# Antibody replacements at the surface of a SpoIIAA-like protein

The target is a SpoIIAA-like protein from Pontibacter, possibly one domain of a longer chain. The site is a mostly helical surface that mixes charged and polar side chains with exposed nonpolar ones. The binder is an antibody Fv.

Target sequence: MVPEAPDYIVIKIKEEDKLLSNVWQRSVTSEEYRAGLSLVKQYLLQHDIHLWLADSRKLANVTFEDQQWLIKKLVPELLTSKLQKIARVMHADVFTYISFEQQMERAYQNHPILAETAQFTSVEAALSWLYLKG

Starting antibody: VH: DVQLQESGPSLVKPSQTLSLTCSVTGDSITRNYWSWIRKFPGNRLEYMGFVNNRGNTFYNPSLKSRISITRDTSKNQYYLDLNSVTTEDTATYYCANLGLSYWGQGTLVTVSA VL: DIVLTQSPATLSVTPGNSVSLSCRASQSVVSSLHWYQQKSHESPRLLIKYANTLQSGIPSRFSGSGSGTDFTLSINSVETEDFGMYFCQQDFSENDTFGGGTKLEIK

Computed backbone of the complex, before any changes:
């Protein structure tokens, strides 16, 4: 299904695969970034989602403050979700995405249920990894 | 089945520290984020802050200089300390999870001389 | 902080009639707007999450609508156990805020 969303983000849910995909359509403001991720969080929690594909290749202007907002507002509820794998698709030259994975690991450090995370430069590679068992 | 229960003194003198305990049963406090909320006379609710699954905190900016939220994982408890209280801190204090779907019963704390 | 303004402050209704409660945000919270009921001497109870998602155990006569800045809680055919305070809350911004509440009372 394709939930209703603003023009800067497309969200697709493939229920048979328990997969949510979001594709950023352009660079966004901090307000748009946070609004789009709030919708993604809502759908991740309201549906039986095990696999999350975040295609951020067009996302260029994520600030440090936006990342801190994400850590405060998205990560805590992911601890109660059914997520098993998170794949991020980014351009190879995006400097700050490594910091996000380190922050996710620190948030989960004392929790035995952790979603695996990985970064890719293509949707095809991300999907292949998401569908691997184990 | 998660349950939360507040405990602590019901009367605190001005300039003292208000100290409350939240006891959590039915889950480990290391598996979630835990909040404090208060309701003033006149039904105004204020979010005070949280402690996360690693012991890190967020505090409402209006309280940041006076508030401390801590935890003791061996007792499965987390705590509120509010320093330098005034009569304006008189309220019913609640503990809750971050998503505010589980609440304690609430405890009234009166600040008066 | 995002200010949530609830109206009316008090709403008197005869059981069996339907009502709507308003919550207006000072800036967009997208759909991160939640509704709580609080009866006398009880803790708040979560009714609706994300503007329109009815929580488990909440009667189907409750519903929510809206997005952005304007939100509505509706109660079809009010029952006597529905009287009490209703609060909206947003968790979109870094600091969560609550509305001032609407008191639903018997007419």

Every structure here, and every gain, loss or tie, is a computed estimate rather than a measurement. Numbering is sequential along each chain, not a standard antibody scheme. Antibody residues are labelled heavy or light, and unlabelled residues belong to the target.

At the start, the heavy chain rests on P76 and L79. The light chain covers the helix from R34 to Q46 and reaches W69, K72, K73 and E77.

## 1. Heavy Y33->F / heavy R54->E / light F92->Y

The predicted effect is strongly positive. In CDR-L3, light Y92 keeps the phenylalanine's packing on R34, A35, S38 and W69, while its hydroxyl allows a new hydrogen bond to the A35 backbone. Heavy F33 stays on P76, though it and heavy N53 lose L79. Heavy E54 lies against N110, which the arginine only grazed. The added hydrogen bond plausibly helps, but no replacement is tested alone. All three enter the running best.

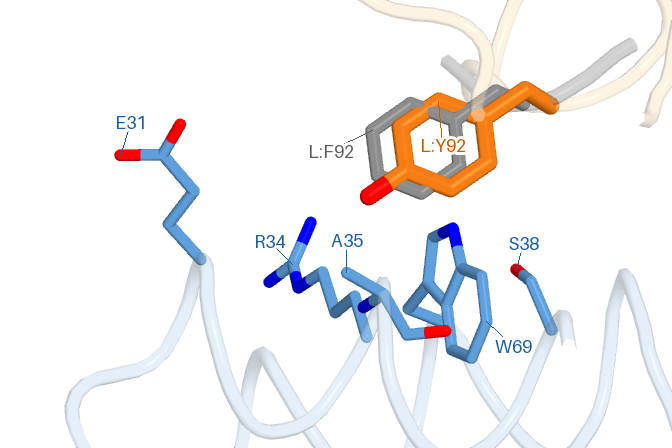
Light F92->Y beside R34, A35, S38 and W69, with the old side chain gray, the new one orange and target residues blue. Here and below, any dashes link polar atoms that lie close in one sampled model; some don't hold up in repeat predictions, and the text doesn't count them.

## 2. Light V30->I / light Y50->S

This pair is strongly disfavored by the calculation, which finds no reliable binding pose. Light V30 in CDR-L1 sits against A35 and L39, and light Y50 in CDR-L2 against Q42. Isoleucine may crowd the first spot, or serine may leave the second too empty.

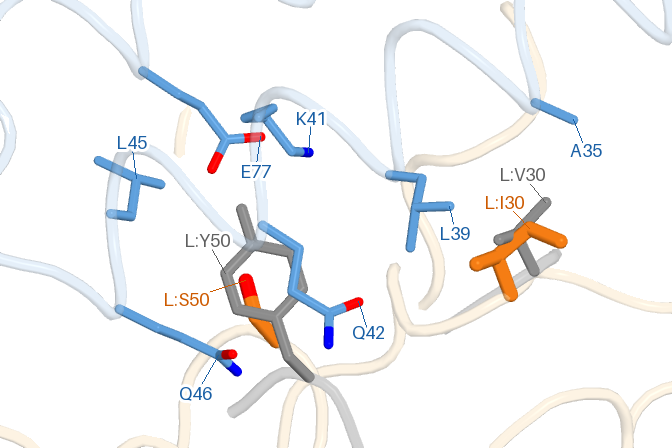
Light Y50->S and light V30->I with A35, L39, Q42 and neighboring target residues.

## 3. Light Y50->I / light S93->Q / light D96->Q

The predicted effect is large and negative, and the antibody's placement becomes uncertain. The variant gives up the ring against Q42 and the charge that pairs light D96 with K73. Light S93 binds K73 through its backbone, which glutamine could in principle preserve, so the other two losses are easier to suspect.

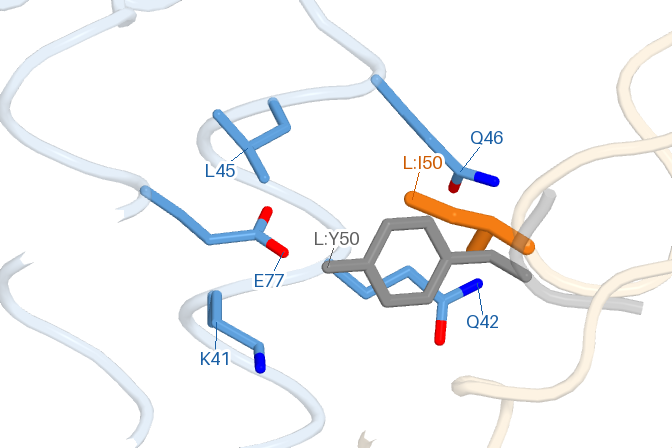
Light Y50->I near K41, Q42 and Q46, with the variant overlaid on the earlier pose.

## 4. Light D91->R / light S93->D

The calculation heavily disfavors this variant and cannot dock it convincingly. In the running best, both positions make backbone hydrogen bonds to K73. Light D91 is also near the like-charged E77, so arginine looks attractive on paper. However, it would bring bulk and positive charge beside K73, and either replacement could distort the loop.

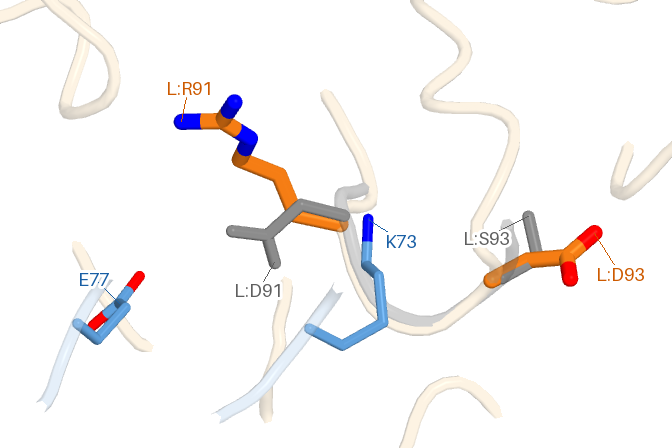
Light D91->R and light S93->D near K73 and E77, overlaid on the earlier pose.

## 5. Heavy F33->L / heavy N52->S / light Y92->I

Here the predicted effect is negative. Heavy L33 still meets P76, and heavy S52 remains marginal, brushing Y108. Light I92 keeps A35, S38 and its backbone bond to W69, but loses the packing on R34 and W69 and the hydrogen bond to A35. Heavy F58 also leaves K72, and light D91 loses its bond to K73. A branched side chain probably covers this patch less well than a ring, though the other replacements may contribute.

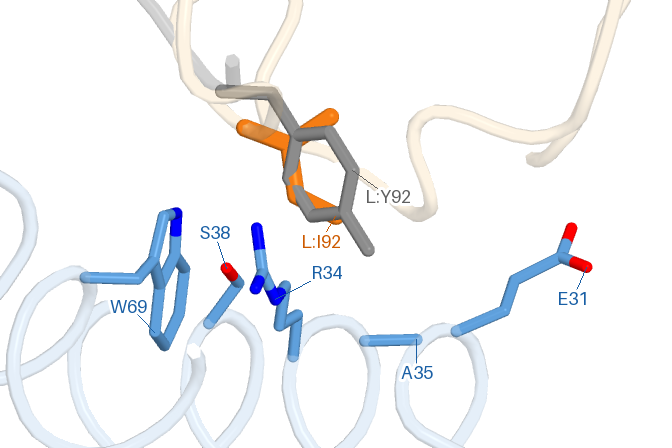
Light Y92->I among R34, A35, S38 and W69.

## 6. Heavy N56->E / light V30->E

These two are sharply disfavored by the calculation, leaving no trustworthy pose. Heavy N56 in CDR-H2 hydrogen bonds to the A107 backbone, and glutamate cannot donate such a bond as an amide can. At light 30, it would put a charge against nonpolar A35 and L39. Either could be costly.

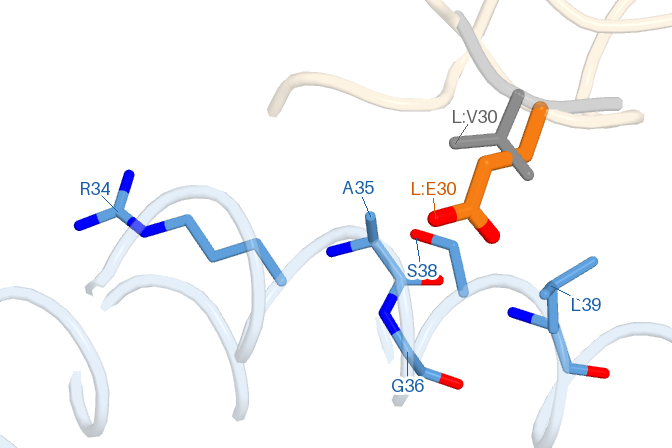
Light V30->E near A35 and L39, overlaid on the earlier pose.

## 7. Heavy N32->Y

On its own, this replacement has a strongly negative predicted effect, with no dependable pose. Heavy N32 only skims T80, so lost contacts explain little. The large ring may clash or reshape CDR-H1 next to heavy F33.

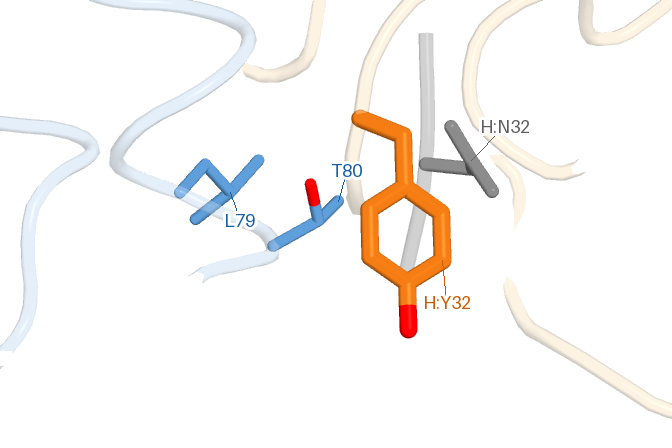
Heavy N32->Y near L79 and T80, overlaid on the earlier pose.

## 8. Heavy N52->L

The calculation strongly favors this replacement. The asparagine in CDR-H2 hardly reaches A107 and Y108, whereas leucine packs against P76. Heavy E54 loses its contact with N110, evidently a tolerable price. A nonpolar side chain seems to suit the exposed proline ring better than asparagine or the serine tried earlier. Heavy L52 joins the running best.

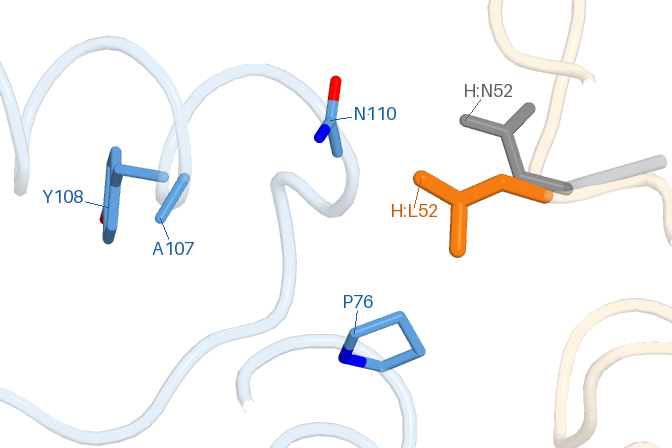
Heavy N52->L with P76, A107, Y108 and N110.

## 9. Heavy N56->I / light Y92->N / light S93->D

The predicted effect is very negative, and no clear pose emerges. Heavy N56 has no stable contact in the current running best. Light N92, however, gives up the ring spanning R34, A35 and S38, and light D93 alters a position whose backbone binds K73. This fits a preference for an aromatic at light 92 without proving it.

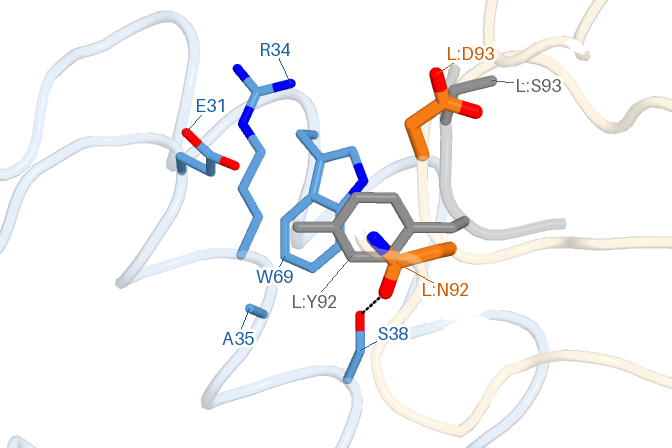
Light Y92->N and light S93->D near R34, A35, S38 and W69.

## 10. Heavy G99->S

The predicted effect is essentially neutral. Serine brings CDR-H3 into contact with E77, which glycine scarcely reaches, and heavy N56 gains a hydrogen bond to the R106 backbone. The position appears to have room for a small side chain, but the extra contacts bring no clear benefit. The running best keeps glycine.

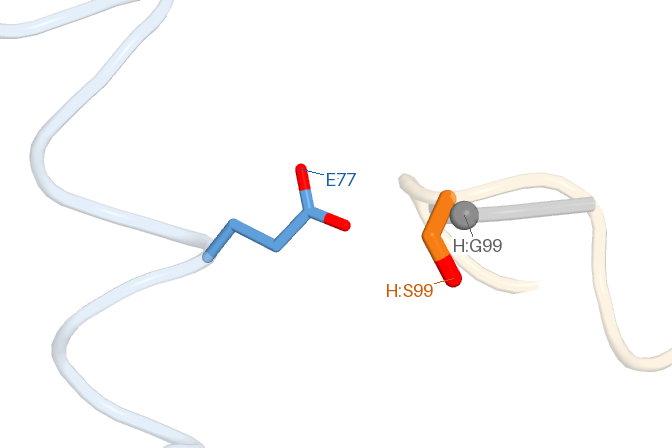
Heavy G99->S next to E77.

## 11. Light S31->P / light S32->N / light E94->V

This combination is strongly disfavored by the calculation, and its binding mode is unresolved. Proline removes the hydroxyl at light 31, which hydrogen bonds to Q42, and restricts the CDR-L1 backbone. Light S32 only brushes S38. Light E94 has a salt bridge to R34 and a backbone bond to K72, and valine cannot make the former. Their separate costs are unknown.

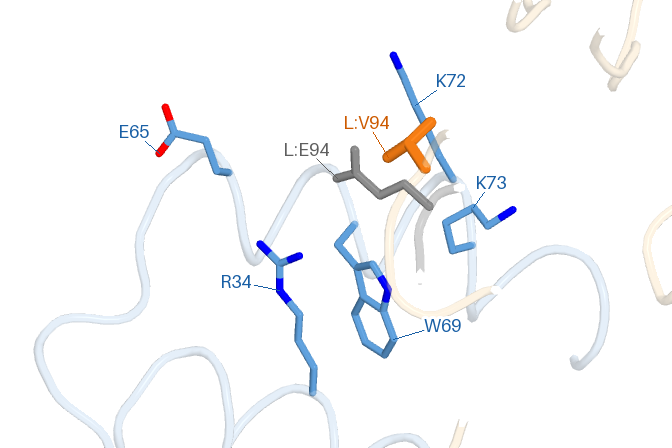
Light E94->V near R34, W69, K72 and K73.

## 12. Heavy N53->S / light S32->K / light N95->Y

A large negative effect is predicted, without a credible pose. The original residues contribute little directly: heavy N53 skirts Q109 to H111, light S32 grazes S38, and light N95 has no lasting contact. Lysine at light 32 might be repelled by K41, but the contacts do not settle the cause.

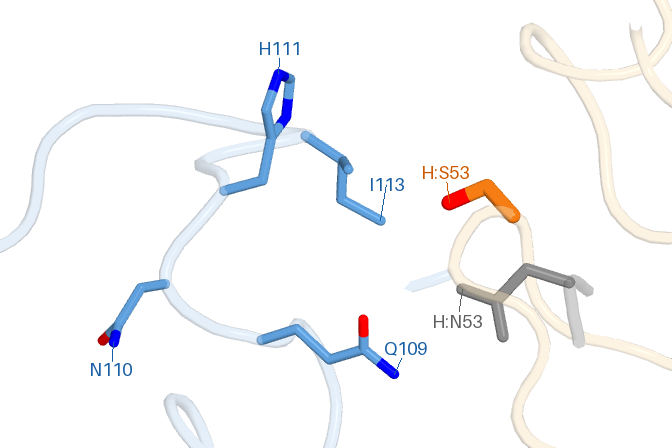
Heavy N53->S beside Q109, N110 and H111.

## 13. Light T53->L

The calculation disfavors this by a wide margin. Threonine in CDR-L2 hydrogen bonds to Q46, whereas leucine can only lean on it. Light Y50 trades Q46 for packing on K41 and L45 and a hydrogen bond to E77, while heavy F33 loses L79, which it touches in the running best. The polar link to Q46 may help position the whole antibody.

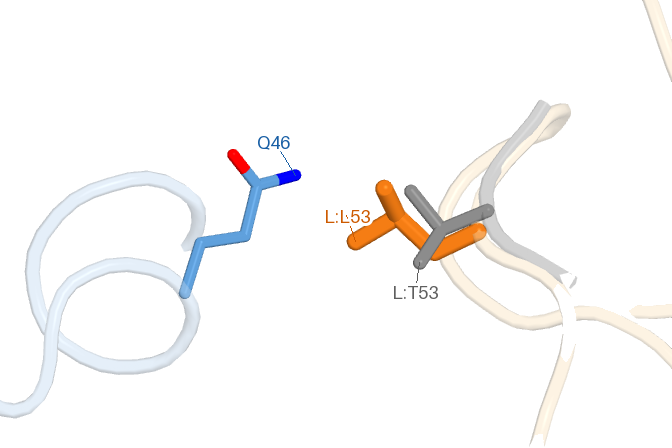
Light T53->L against Q46.

## 14. Light S32->D

The predicted effect is negative. Where serine barely meets S38, aspartate hydrogen bonds to it and forms a salt bridge with K41. Light Y50 also gains a bond to E77. These contacts do not explain the result, although stripping water from a carboxylate may cost more than they return.

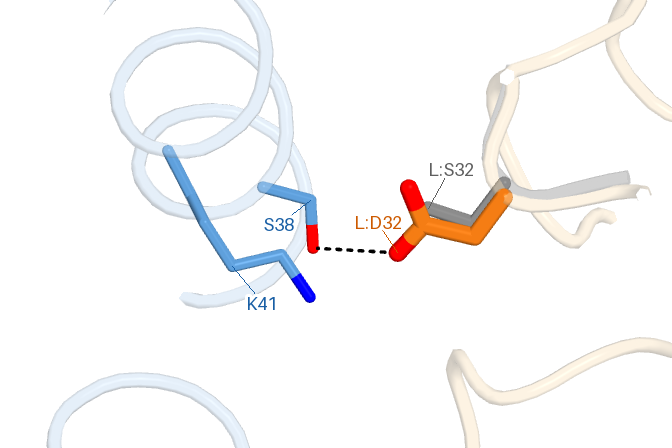
Light S32->D with S38 and K41.

## 15. Heavy R31->H / light D96->A

This variant is heavily disfavored by the calculation and has no well-defined pose. Heavy R31 makes only glancing contact with T80, while light D96 forms a salt bridge with K73. Losing that pairing is the likelier cause, as in variant 3, though neither variant isolates it.

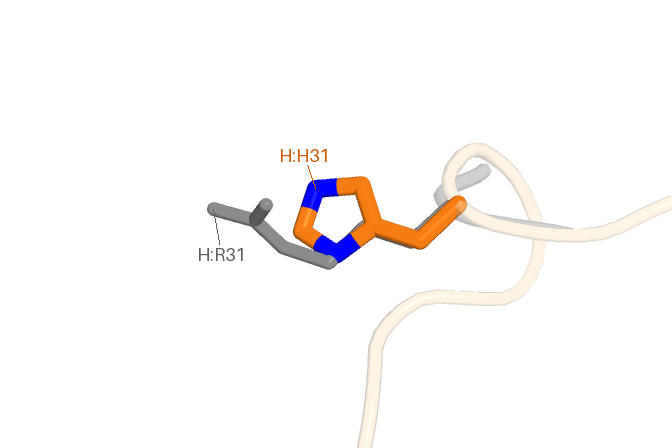
Heavy R31->H overlaid on the earlier pose, with no target residue near enough to draw.

## 16. Heavy T30->A / heavy T57->A

The predicted effect is positive. Heavy A30 in CDR-H1 only skims H111, as threonine does, along with P112. Heavy 57 has no persistent contact before or after. The gains appear elsewhere in CDR-H2: heavy L52 packs on A107, and heavy N53 and heavy N56 hydrogen bond to the backbones of Q109 and R106, respectively. Smaller side chains may let the loops settle closer. Both replacements enter the running best.

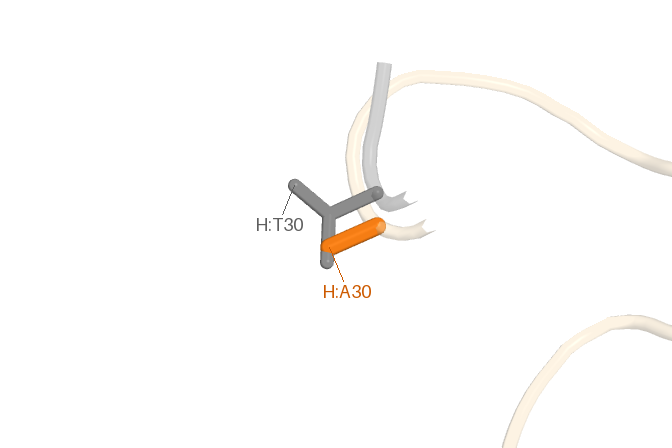
Heavy T30->A, with no target residue near enough to draw.

## What the target wants from a binder

Variant 16 is the overall best, with a confidently modelled interface and a large predicted improvement over the start. It carries heavy T30->A / heavy Y33->F / heavy N52->L / heavy R54->E / heavy T57->A / light F92->Y.

Final antibody: VH: DVQLQESGPSLVKPSQTLSLTCSVTGDSIARNFWSWIRKFPGNRLEYMGFVLNEGNAFYNPSLKSRISITRDTSKNQYYLDLNSVTTEDTATYYCANLGLSYWGQGTLVTVSA VL: DIVLTQSPATLSVTPGNSVSLSCRASQSVVSSLHWYQQKSHESPRLLIKYANTLQSGIPSRFSGSGSGTDFTLSINSVETEDFGMYFCQQDYSENDTFGGGTKLEIK

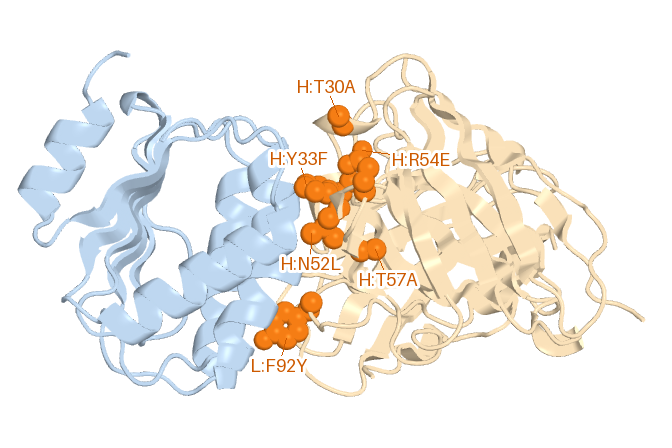
The final complex, with the target pale blue, the antibody pale orange and side chains that differ from the start as orange spheres.

The predictions favor nonpolar heavy-chain coverage of P76, L79, A107 and Y108, supplied by heavy F33, heavy F50, heavy L52 and heavy L98. Leucine at heavy 52 is the one gain traced to a single replacement. At the edge, the amides of heavy N53 and heavy N56 suit the exposed target backbone.

Along the helix from R34 to Q46, the favored design has aromatic rings at light 50 and light 92, with compact light V30 against A35 and L39. Small hydroxyl residues at light 31, light 32 and light 53 meet Q42, S38 and Q46, respectively. Near K72 and K73, it keeps the backbone hydrogen bonds of CDR-L3 and the negative charge of light D96. Most of these preferences rest on combined replacements, so they are tentative.

The clearest things to avoid, according to the predictions, are a bulky ring at heavy 32, leucine in place of the hydrogen bonding light T53, and aspartate at light 32, even though it adds a salt bridge.